# Nanobody side chains at the surface of an IS200/IS605 transposase

Target, a bacterial IS200/IS605 family transposase: MREPYTQLYVHLVWATWDRLPLITPKLEPRIYAAIAEKCREHKCLPIAIGGTEDHTHLLTRFHTTTAIATLVKEVKGSSSHLVTHAIMPGAFFKWQGAYGAFTIRKSEVPTVKAYIENQKQHHAENRLFPELEEVFVQDEE

Starting nanobody (VHH): DVQLQASGGGSVQAGGSLRLSCVASQNLSIYLPVGWYRQVPGSQRERVALIWDEYTYYAGSVEGRFTISRDNAKNSIYLQMNNLKPEDSAVYYCRAYVKGGYWGQGTQVTVSS

A model of the two together, with the target as the first chain:
């Protein structure tokens, strides 16, 4: 058998352009469905998708042949295209170019999944995992 | 090229009200976010209200006191500001998100104790 044994989990987080509240209740389920479908097309297993009106979290298991940057580009592109060309033709919907990516141990997957699935409550109550909310690196040497 | 003209600023006592207006030079689709921002000298601009599609959004510091609305027939966006506080003093700007957004000229709001 040529398939390796892997336990590769990545938490991805990215925001809307200018952190505009573009992920409305009308759009959210369609956006999340598009992200999940794109993950599967790239042999990744989406475990949890969540967020607020201005950002999205994705916890996914990665296939060894899939680059993180490629998946992020594809989920951003597919979801924004869905909004601007199908749901609300001509609408202003745009993702910020940056994203955060964090490796997750298998034993932590249930905790991170729960965090992602309850994002709106966590943000409302200020109960956050700060490292999982970072969308770019600050170069402090 | 979309031009925005903000007006309605002025001086009021704390607890007072003002209504800001912003007129666009052409029609703004409900599919374009439009909003009000404010800036105190030496600080970054702060988004205080936004309307997009059927949804409105407010900064926590103004929620319950400020109301954004739009009148598409007049190409206008409004900000009703009630129960004003000294910390609401700022230059207020309107913005429409067309090709990355356009800023209107600001209007000064000054709230005295």
């Amino acid at each position: 058998m040529r398939e390796p044994y892997t336990q590769l989990y990545v938490h991805l987080v990215w925001a809307t352009w200018d952190r505009l509240p573009l992920i409305t209740p009308k759009l959210e389920p369609r956006i999340y469905a598009a992200i999940a479908e794109k993950c599967r097309e790239h042999k990744c297993l989406p475990i949890a998708i969540g967020g607020t009106e201005d950002h999205t979290h994705l916890l996914t298991r990665f296939h060894t042949t899939t680059a993180i940057a490629t998946l992020v580009k594809e989920v951003k592109g597919s979801s924004s295209h869905l909004v601007t060309h199908a749901i609300m033709p001509g609408a202003f919907f745009k993702w910020q170019g940056a994203y955060g990516a964090f490796t997750i141990r298998k034993s932590e997957v249930p905790t991170v999944k729960a965090y992602i699935e309850n994002q709106k409550q966590h943000h409302a109550e200020n109960r956050l995992f700060p490292e999982l909310e970072e969308v770019f690196v600050q170069d402090e040497e | 090229d979309v031009q925005l003209q903000a007006s309605g600023g002025g001086s009021v006592q704390a607890g007072g009200s003002l209504r800001l207006s912003c007129v666009a030079s052409q029609n703004l689709s409900i599919y374009l976010p439009v909003g009000w921002y404010r800036q105190v000298p030496g600080s970054q601009r702060e988004r205080v209200a936004l309307i997009w599609d059927e949804y409105t959004y407010y900064a926590g510091s103004v929620e319950g006191r400020f109301t954004i609305s739009r009148d598409n027939a007049k190409n206008s966006i409004y900000l009703q500001m009630n129960n004003l506080k000294p910390e609401d003093s700022a230059v207020y700007y309107c913005r429409a998100y067309v090709k990355g957004g356009y800023w209107g000229q600001g209007t000064q709001v000054t709230v005295s104790s």

The site is mostly loop, formed chiefly by target residues W17 to L27 and M88 to K94. The binder's CDR1 meets the second stretch, CDR2 lies along target L20 to L27 and reaches M88, and CDR3 faces target W17, D18, L20 and F92. Numbering is sequential along each chain, with no antibody scheme applied.

Every structure here is modelled, and each change's effect on binding is computed rather than measured. Each variant is built on and compared with the template, meaning the best design so far.

## CDR2 and CDR3 along target W17 to K26

Y57L ranks far worse than the starting template. In CDR2, Y57 rests against target P21 and hydrogen bonds to its backbone. The leucine variant cannot be placed reliably, so it is only an inference that a flat ring suits the proline better than a branched chain.

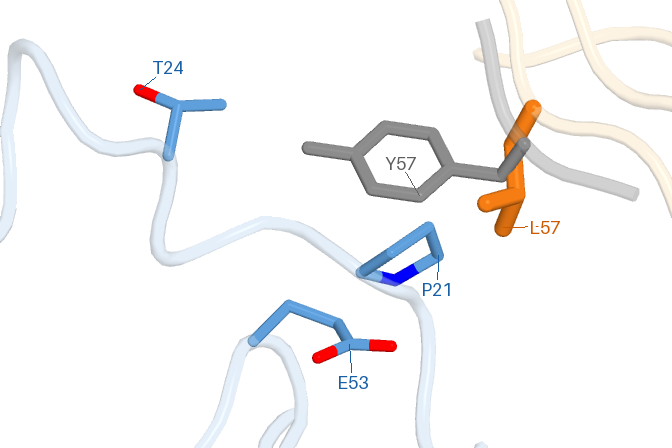
Y57L near target P21, T24 and E53, with the old side chain gray, the new one orange and target residues blue. In every panel, a dashed line is a polar contact in that particular model; the text counts only contacts that most of the models share.

Together, L50V, Y55F and Y97R score far below the template. Binder L50 normally touches target L20 and P21, while Y55 hydrogen bonds to the backbone of target K26, and Y97 to target D18. The variant shortens the leucine and removes both hydroxyls, but with no dependable model of the complex, their separate costs are unknown.

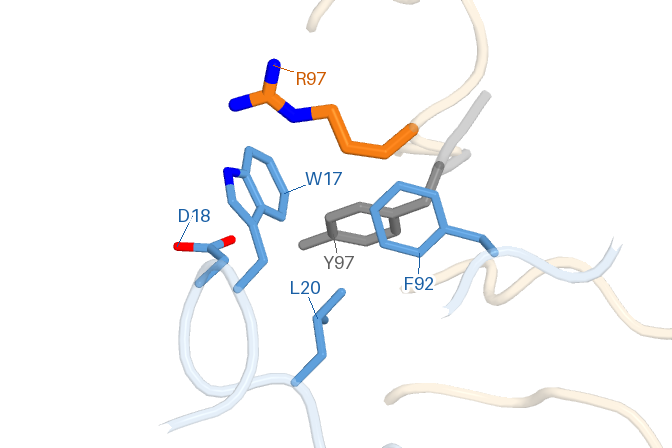
Y97R, laid onto the earlier design's pose, with target W17, D18, L20 and F92.

Y55S is computed to be unfavorable. This CDR2 tyrosine lies across target T24, P25 and K26, besides making its hydrogen bond. Serine only grazes T24. It still has a hydroxyl, but presumably lacks the reach and surface to stand in for the ring.

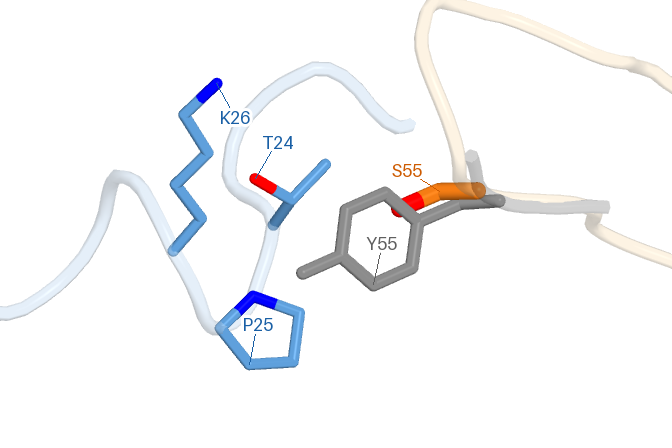
Y55S beside target T24, P25 and K26.

With T56L, Y57K and Y97F, predicted binding is reduced. Binder position 56 has no lasting target contact either way. K57 trades the contacts with target P21 for a salt bridge to target E53, while F97 stays against target W17 and L20 but loses D18 and F92. Framework R47 also loses its hydrogen bond to the backbone of target R19. The new charge pair apparently cannot offset these combined losses.

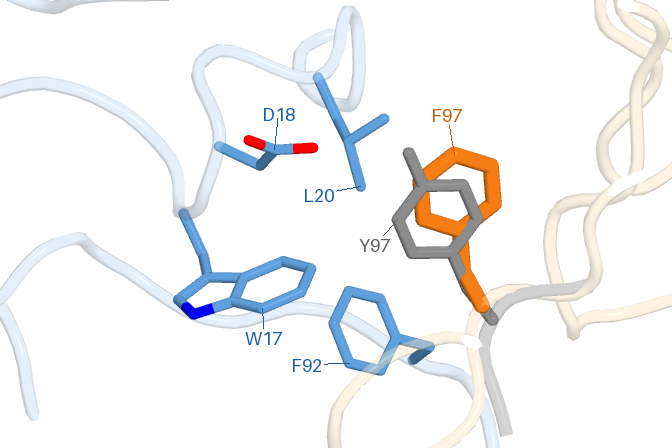
Y97F among target W17, D18, L20 and F92.

## CDR1 and CDR2 around target M88 and T24

Y31V leaves predicted binding essentially unchanged, and the template keeps tyrosine. In CDR1, Y31 touches target M88 and A91 and forms a main-chain hydrogen bond with target F92. Valine gives up M88 but keeps the rest, suggesting that the backbone matters more here than the ring.

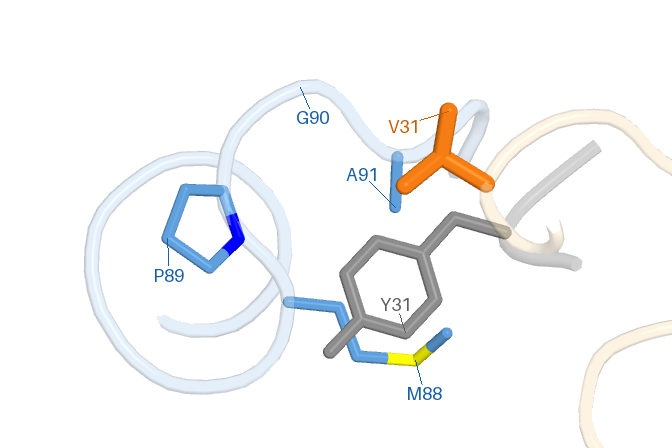
Y31V beside target M88, P89, G90 and A91.

W52S underperforms badly in silico. The CDR2 tryptophan spans target L22, T24, L27 and M88, a largely hydrophobic patch joining both stretches of the site. The serine variant has no reliable binding geometry, plausibly because such a small polar residue leaves the patch uncovered.

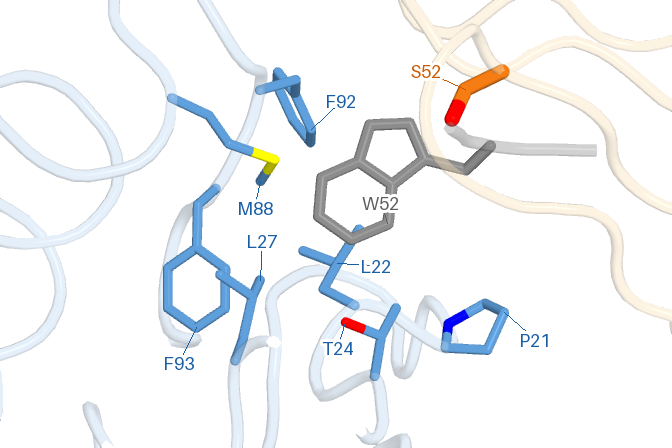
W52S with surrounding target residues, including L22, T24, L27 and M88.

Y55A ranks worse than the template, and its position on the target is uncertain. A methyl group would not be expected to cover target T24 to K26, and it cannot replace the hydrogen bond to the K26 backbone. As with serine, too little side chain is a likely explanation.

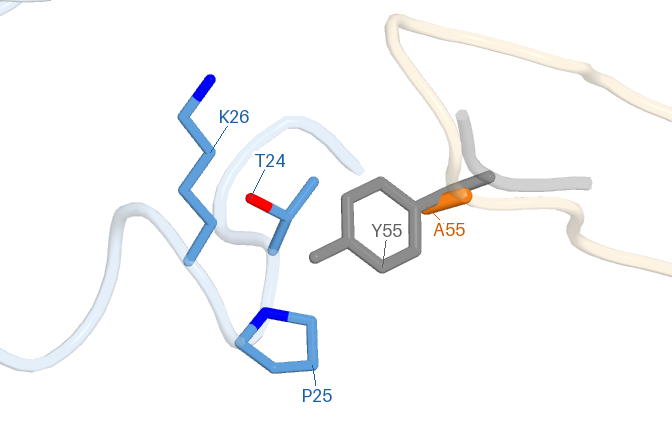
Y55A beside target T24, P25 and K26.

## The surface around target D18, L20 and P21

Y97W improves predicted binding and becomes the template. The CDR3 tyrosine touches target W17, L20 and F92 and hydrogen bonds to D18. Tryptophan keeps all but the W17 contact, with its indole NH able to serve as the donor. The larger ring may fit L20 and F92 better, though the contacts alone do not explain the gain.

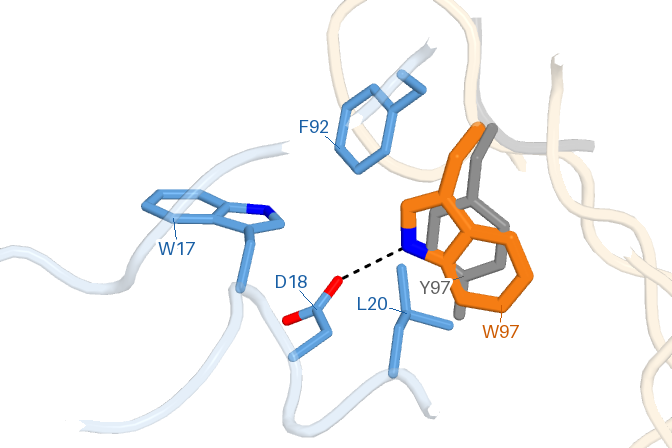
Y97W among target W17, D18, L20 and F92.

L50Y scores far below this new template. Binder L50 sits against target P21, and no trustworthy arrangement emerges with tyrosine in its place. There may be too little room for a long, rigid ring.

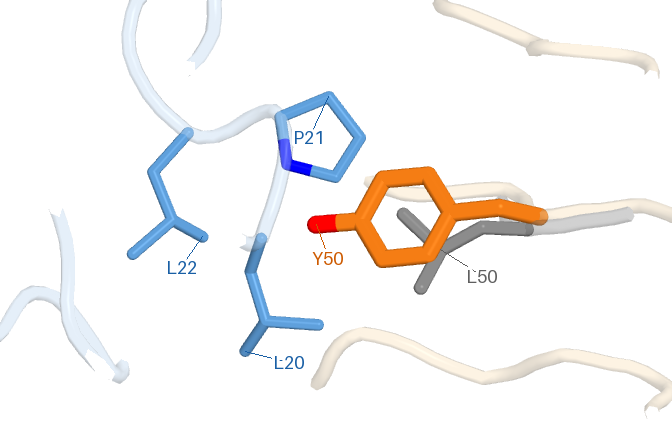
L50Y facing target L20, P21 and L22.

The combination of Y57F, K99R and G100D outperforms the template in silico, and all three replacements are carried forward. In the outgoing template, Y57 touches target P21 and E53 without its original hydrogen bond, and F57 keeps the P21 contact, so the hydroxyl looks dispensable. In CDR3, K99 and G100 only skim the target, whereas R99 makes a backbone hydrogen bond to target K94 and D100 rests on and hydrogen bonds to target W17. These additions may outweigh the repulsion between D100 and nearby target D18, but no single replacement can be credited.

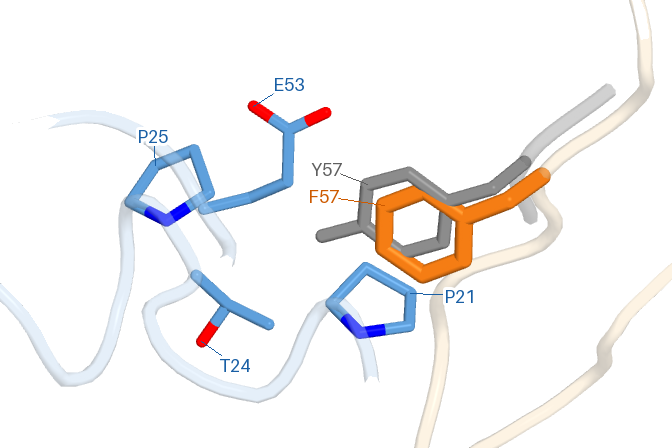
Y57F near target P21, T24, P25 and E53.

## The loops at target F92 and K26

L32F ranks about level with the template and is not kept. Both side chains at this CDR1 position make only glancing contact with target G90 and F92, so the ring seems to find nothing more to hold. Binder L50 loses contact with target L20, at no evident cost.

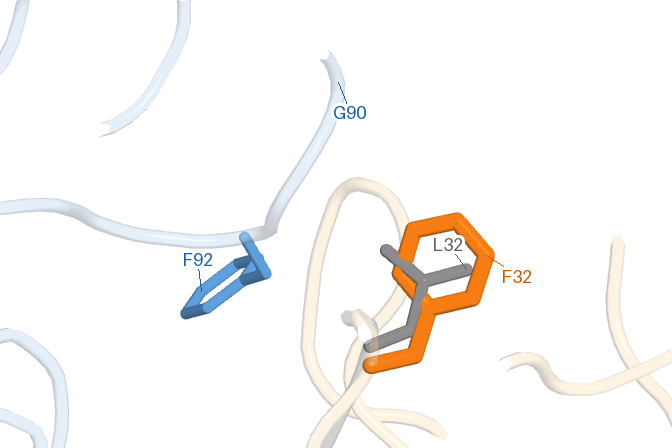
L32F beside target G90 and F92.

Combining L32S, P33R and Y55K is computed to be strongly unfavorable. Binder L32 is peripheral, but P33 lies against target F92 and Y55 covers target T24 to K26. The variant cannot be positioned with confidence. Arginine may disturb the snug proline contact, and lysine may be repelled by target K26, but neither effect is isolated.

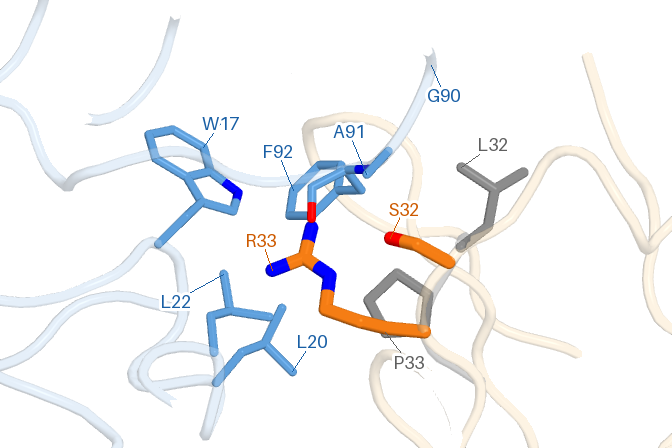
P33R and L32S, laid onto the earlier design's pose, near target residues including L20, G90, A91 and F92.

Y55E scores below the template. Although glutamate might be expected to pair with target K26, it merely brushes T24, and the tyrosine's packing and hydrogen bond are gone. This surface appears to reward coverage more than complementary charge.

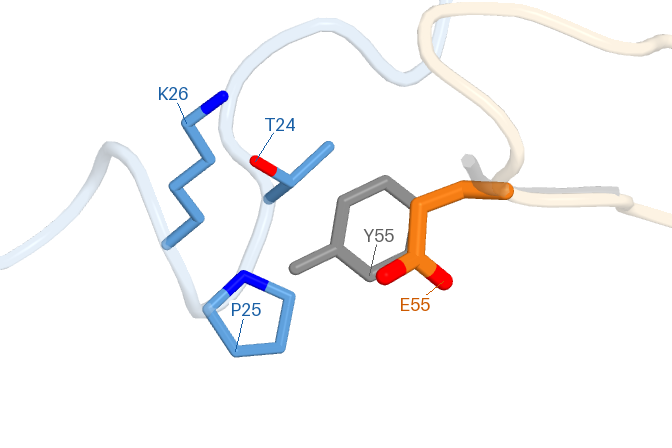
Y55E beside target T24, P25 and K26.

W97I greatly reduces predicted binding. Isoleucine still touches target L20 and F92 and adds W17, but it cannot hydrogen bond to D18. Binder L50 also loses target L20, and binder D100 loses its bond to W17 along with its closeness to D18. Hydrophobic contact alone seems insufficient at position 97.

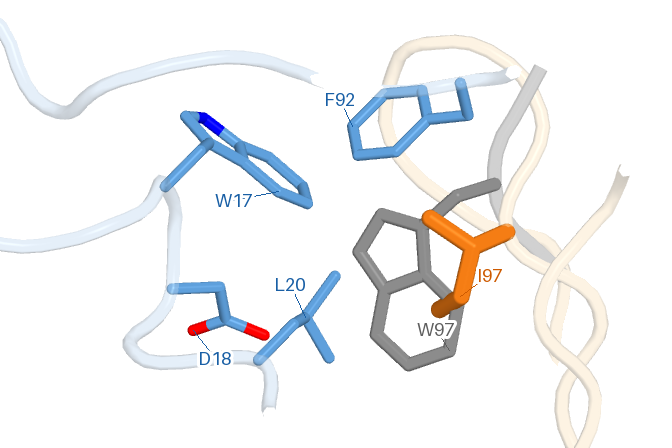
W97I among target W17, D18, L20 and F92.

## Between target L22, M88 and F92

The variant carrying Y31F, L32G and F57I ranks far worse. F31 retains target M88 and A91 but loses P89 and the main-chain bond to F92. G32 stays marginal, and I57 still meets target P21. Meanwhile, binder W52 shifts from target L22 and L27 toward P21, and L50 loses target L20. Glycine may loosen CDR1, or losing the ring at 57 may reseat CDR2; the variant cannot separate these possibilities.

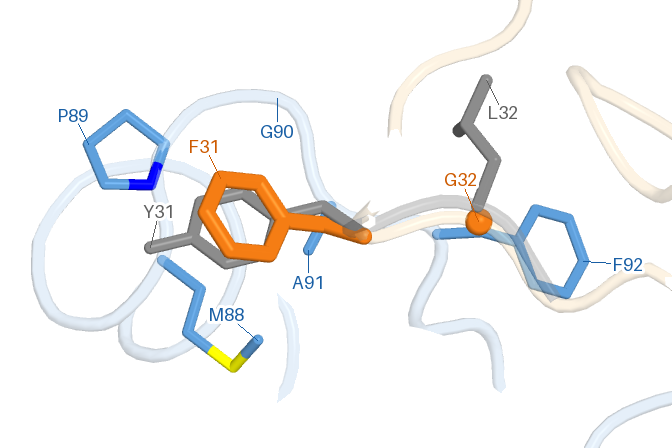
Y31F and L32G along target M88 to F92.

W52Y scores above the template and replaces it. Tyrosine keeps target L22, T24 and M88, gives up L27, and adds a hydrogen bond to the backbone of target F92. Unlike serine, it retains a ring to cover the patch, and the added polar anchor probably accounts for the gain. Elsewhere, binder L50 loses target L20, and D100 no longer bonds to target W17 or sits close to D18.

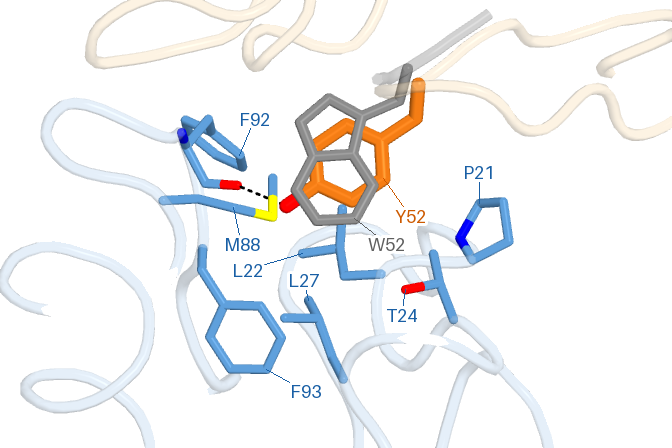
W52Y with surrounding target residues, including L22, T24, L27, M88 and F92.

## CDR3 and CDR1 beside target F92

Predicted binding is sharply reduced by E54D, W97F and R99G together. Binder position 54 has no steady contact in either form. F97 touches target W17, L20 and F92 but offers D18 no donor, and G99 loses the bond to target K94. Binder Y52 also loses its bond to target F92, and Y55 lets go of target K26. Framework R47 gains contacts with target D18 and L20, including a salt bridge, without rescuing the variant. The result fits a need for a donor at 97, though it does not isolate it.

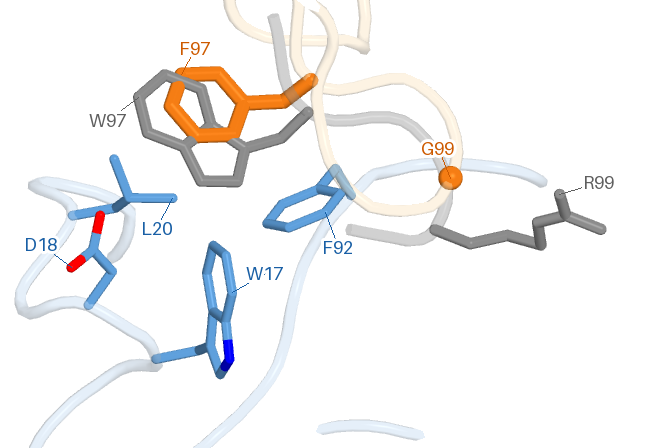
W97F and R99G near target W17, D18, L20 and F92.

Y31K is computed to be roughly neutral, so the template stays as it is. Lysine preserves the contacts with target M88 and A91 and the main-chain bond to F92, and adds a hydrogen bond to the backbone of target P89. Binder D100 regains both its bond to target W17 and its proximity to D18. As with valine, the side chain at 31 seems to matter little while the backbone pairing holds.

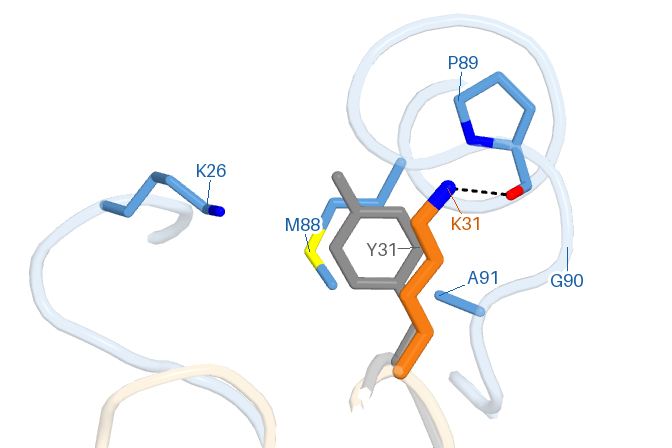
Y31K near target K26 and M88 to A91.

## The whole interface

The best design carries W52Y, Y57F, Y97W, K99R and G100D. It ranks far better than the starting nanobody, and its interface is predicted with confidence.

Final sequence: DVQLQASGGGSVQAGGSLRLSCVASQNLSIYLPVGWYRQVPGSQRERVALIYDEYTFYAGSVEGRFTISRDNAKNSIYLQMNNLKPEDSAVYYCRAWVRDGYWGQGTQVTVSS

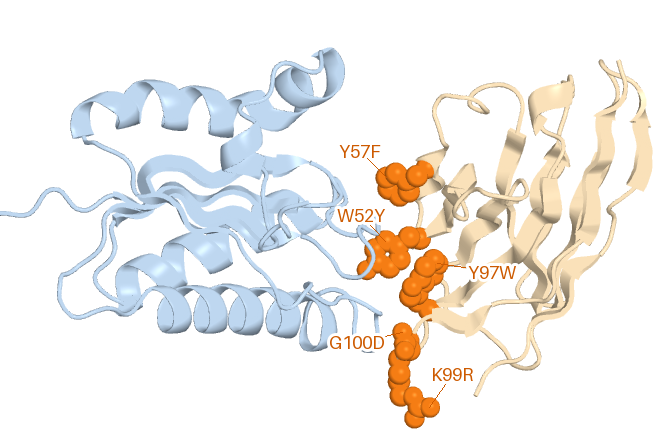
The final complex, with the target pale blue, the binder pale orange and side chains that differ from the start as orange spheres.

The predictions favor a binder whose aromatic residues cover the target's hydrophobic loop surfaces while hydrogen bonding at their edges. At binder position 97, that means a ring that can donate to target D18, with tryptophan preferred. At 52, tyrosine covers target L22, T24 and M88 while reaching the F92 backbone. Position 55 does best as tyrosine across target T24 to K26, and 57 as an aromatic against target P21, apparently with no need for a hydroxyl.

Around this core, the favored design keeps L50, P33 and the salt bridges from binder D53 to target K26 and binder R95 to target D18, though those bridging residues are never varied. R99 and D100 are supported only as a set with F57. Position 31 tolerates valine or lysine with its backbone bond intact, and 32 accepts phenylalanine. The predictions argue against serine at 52, small or charged residues at 55, branched aliphatics at 57 or 97, and a bulky ring at 50.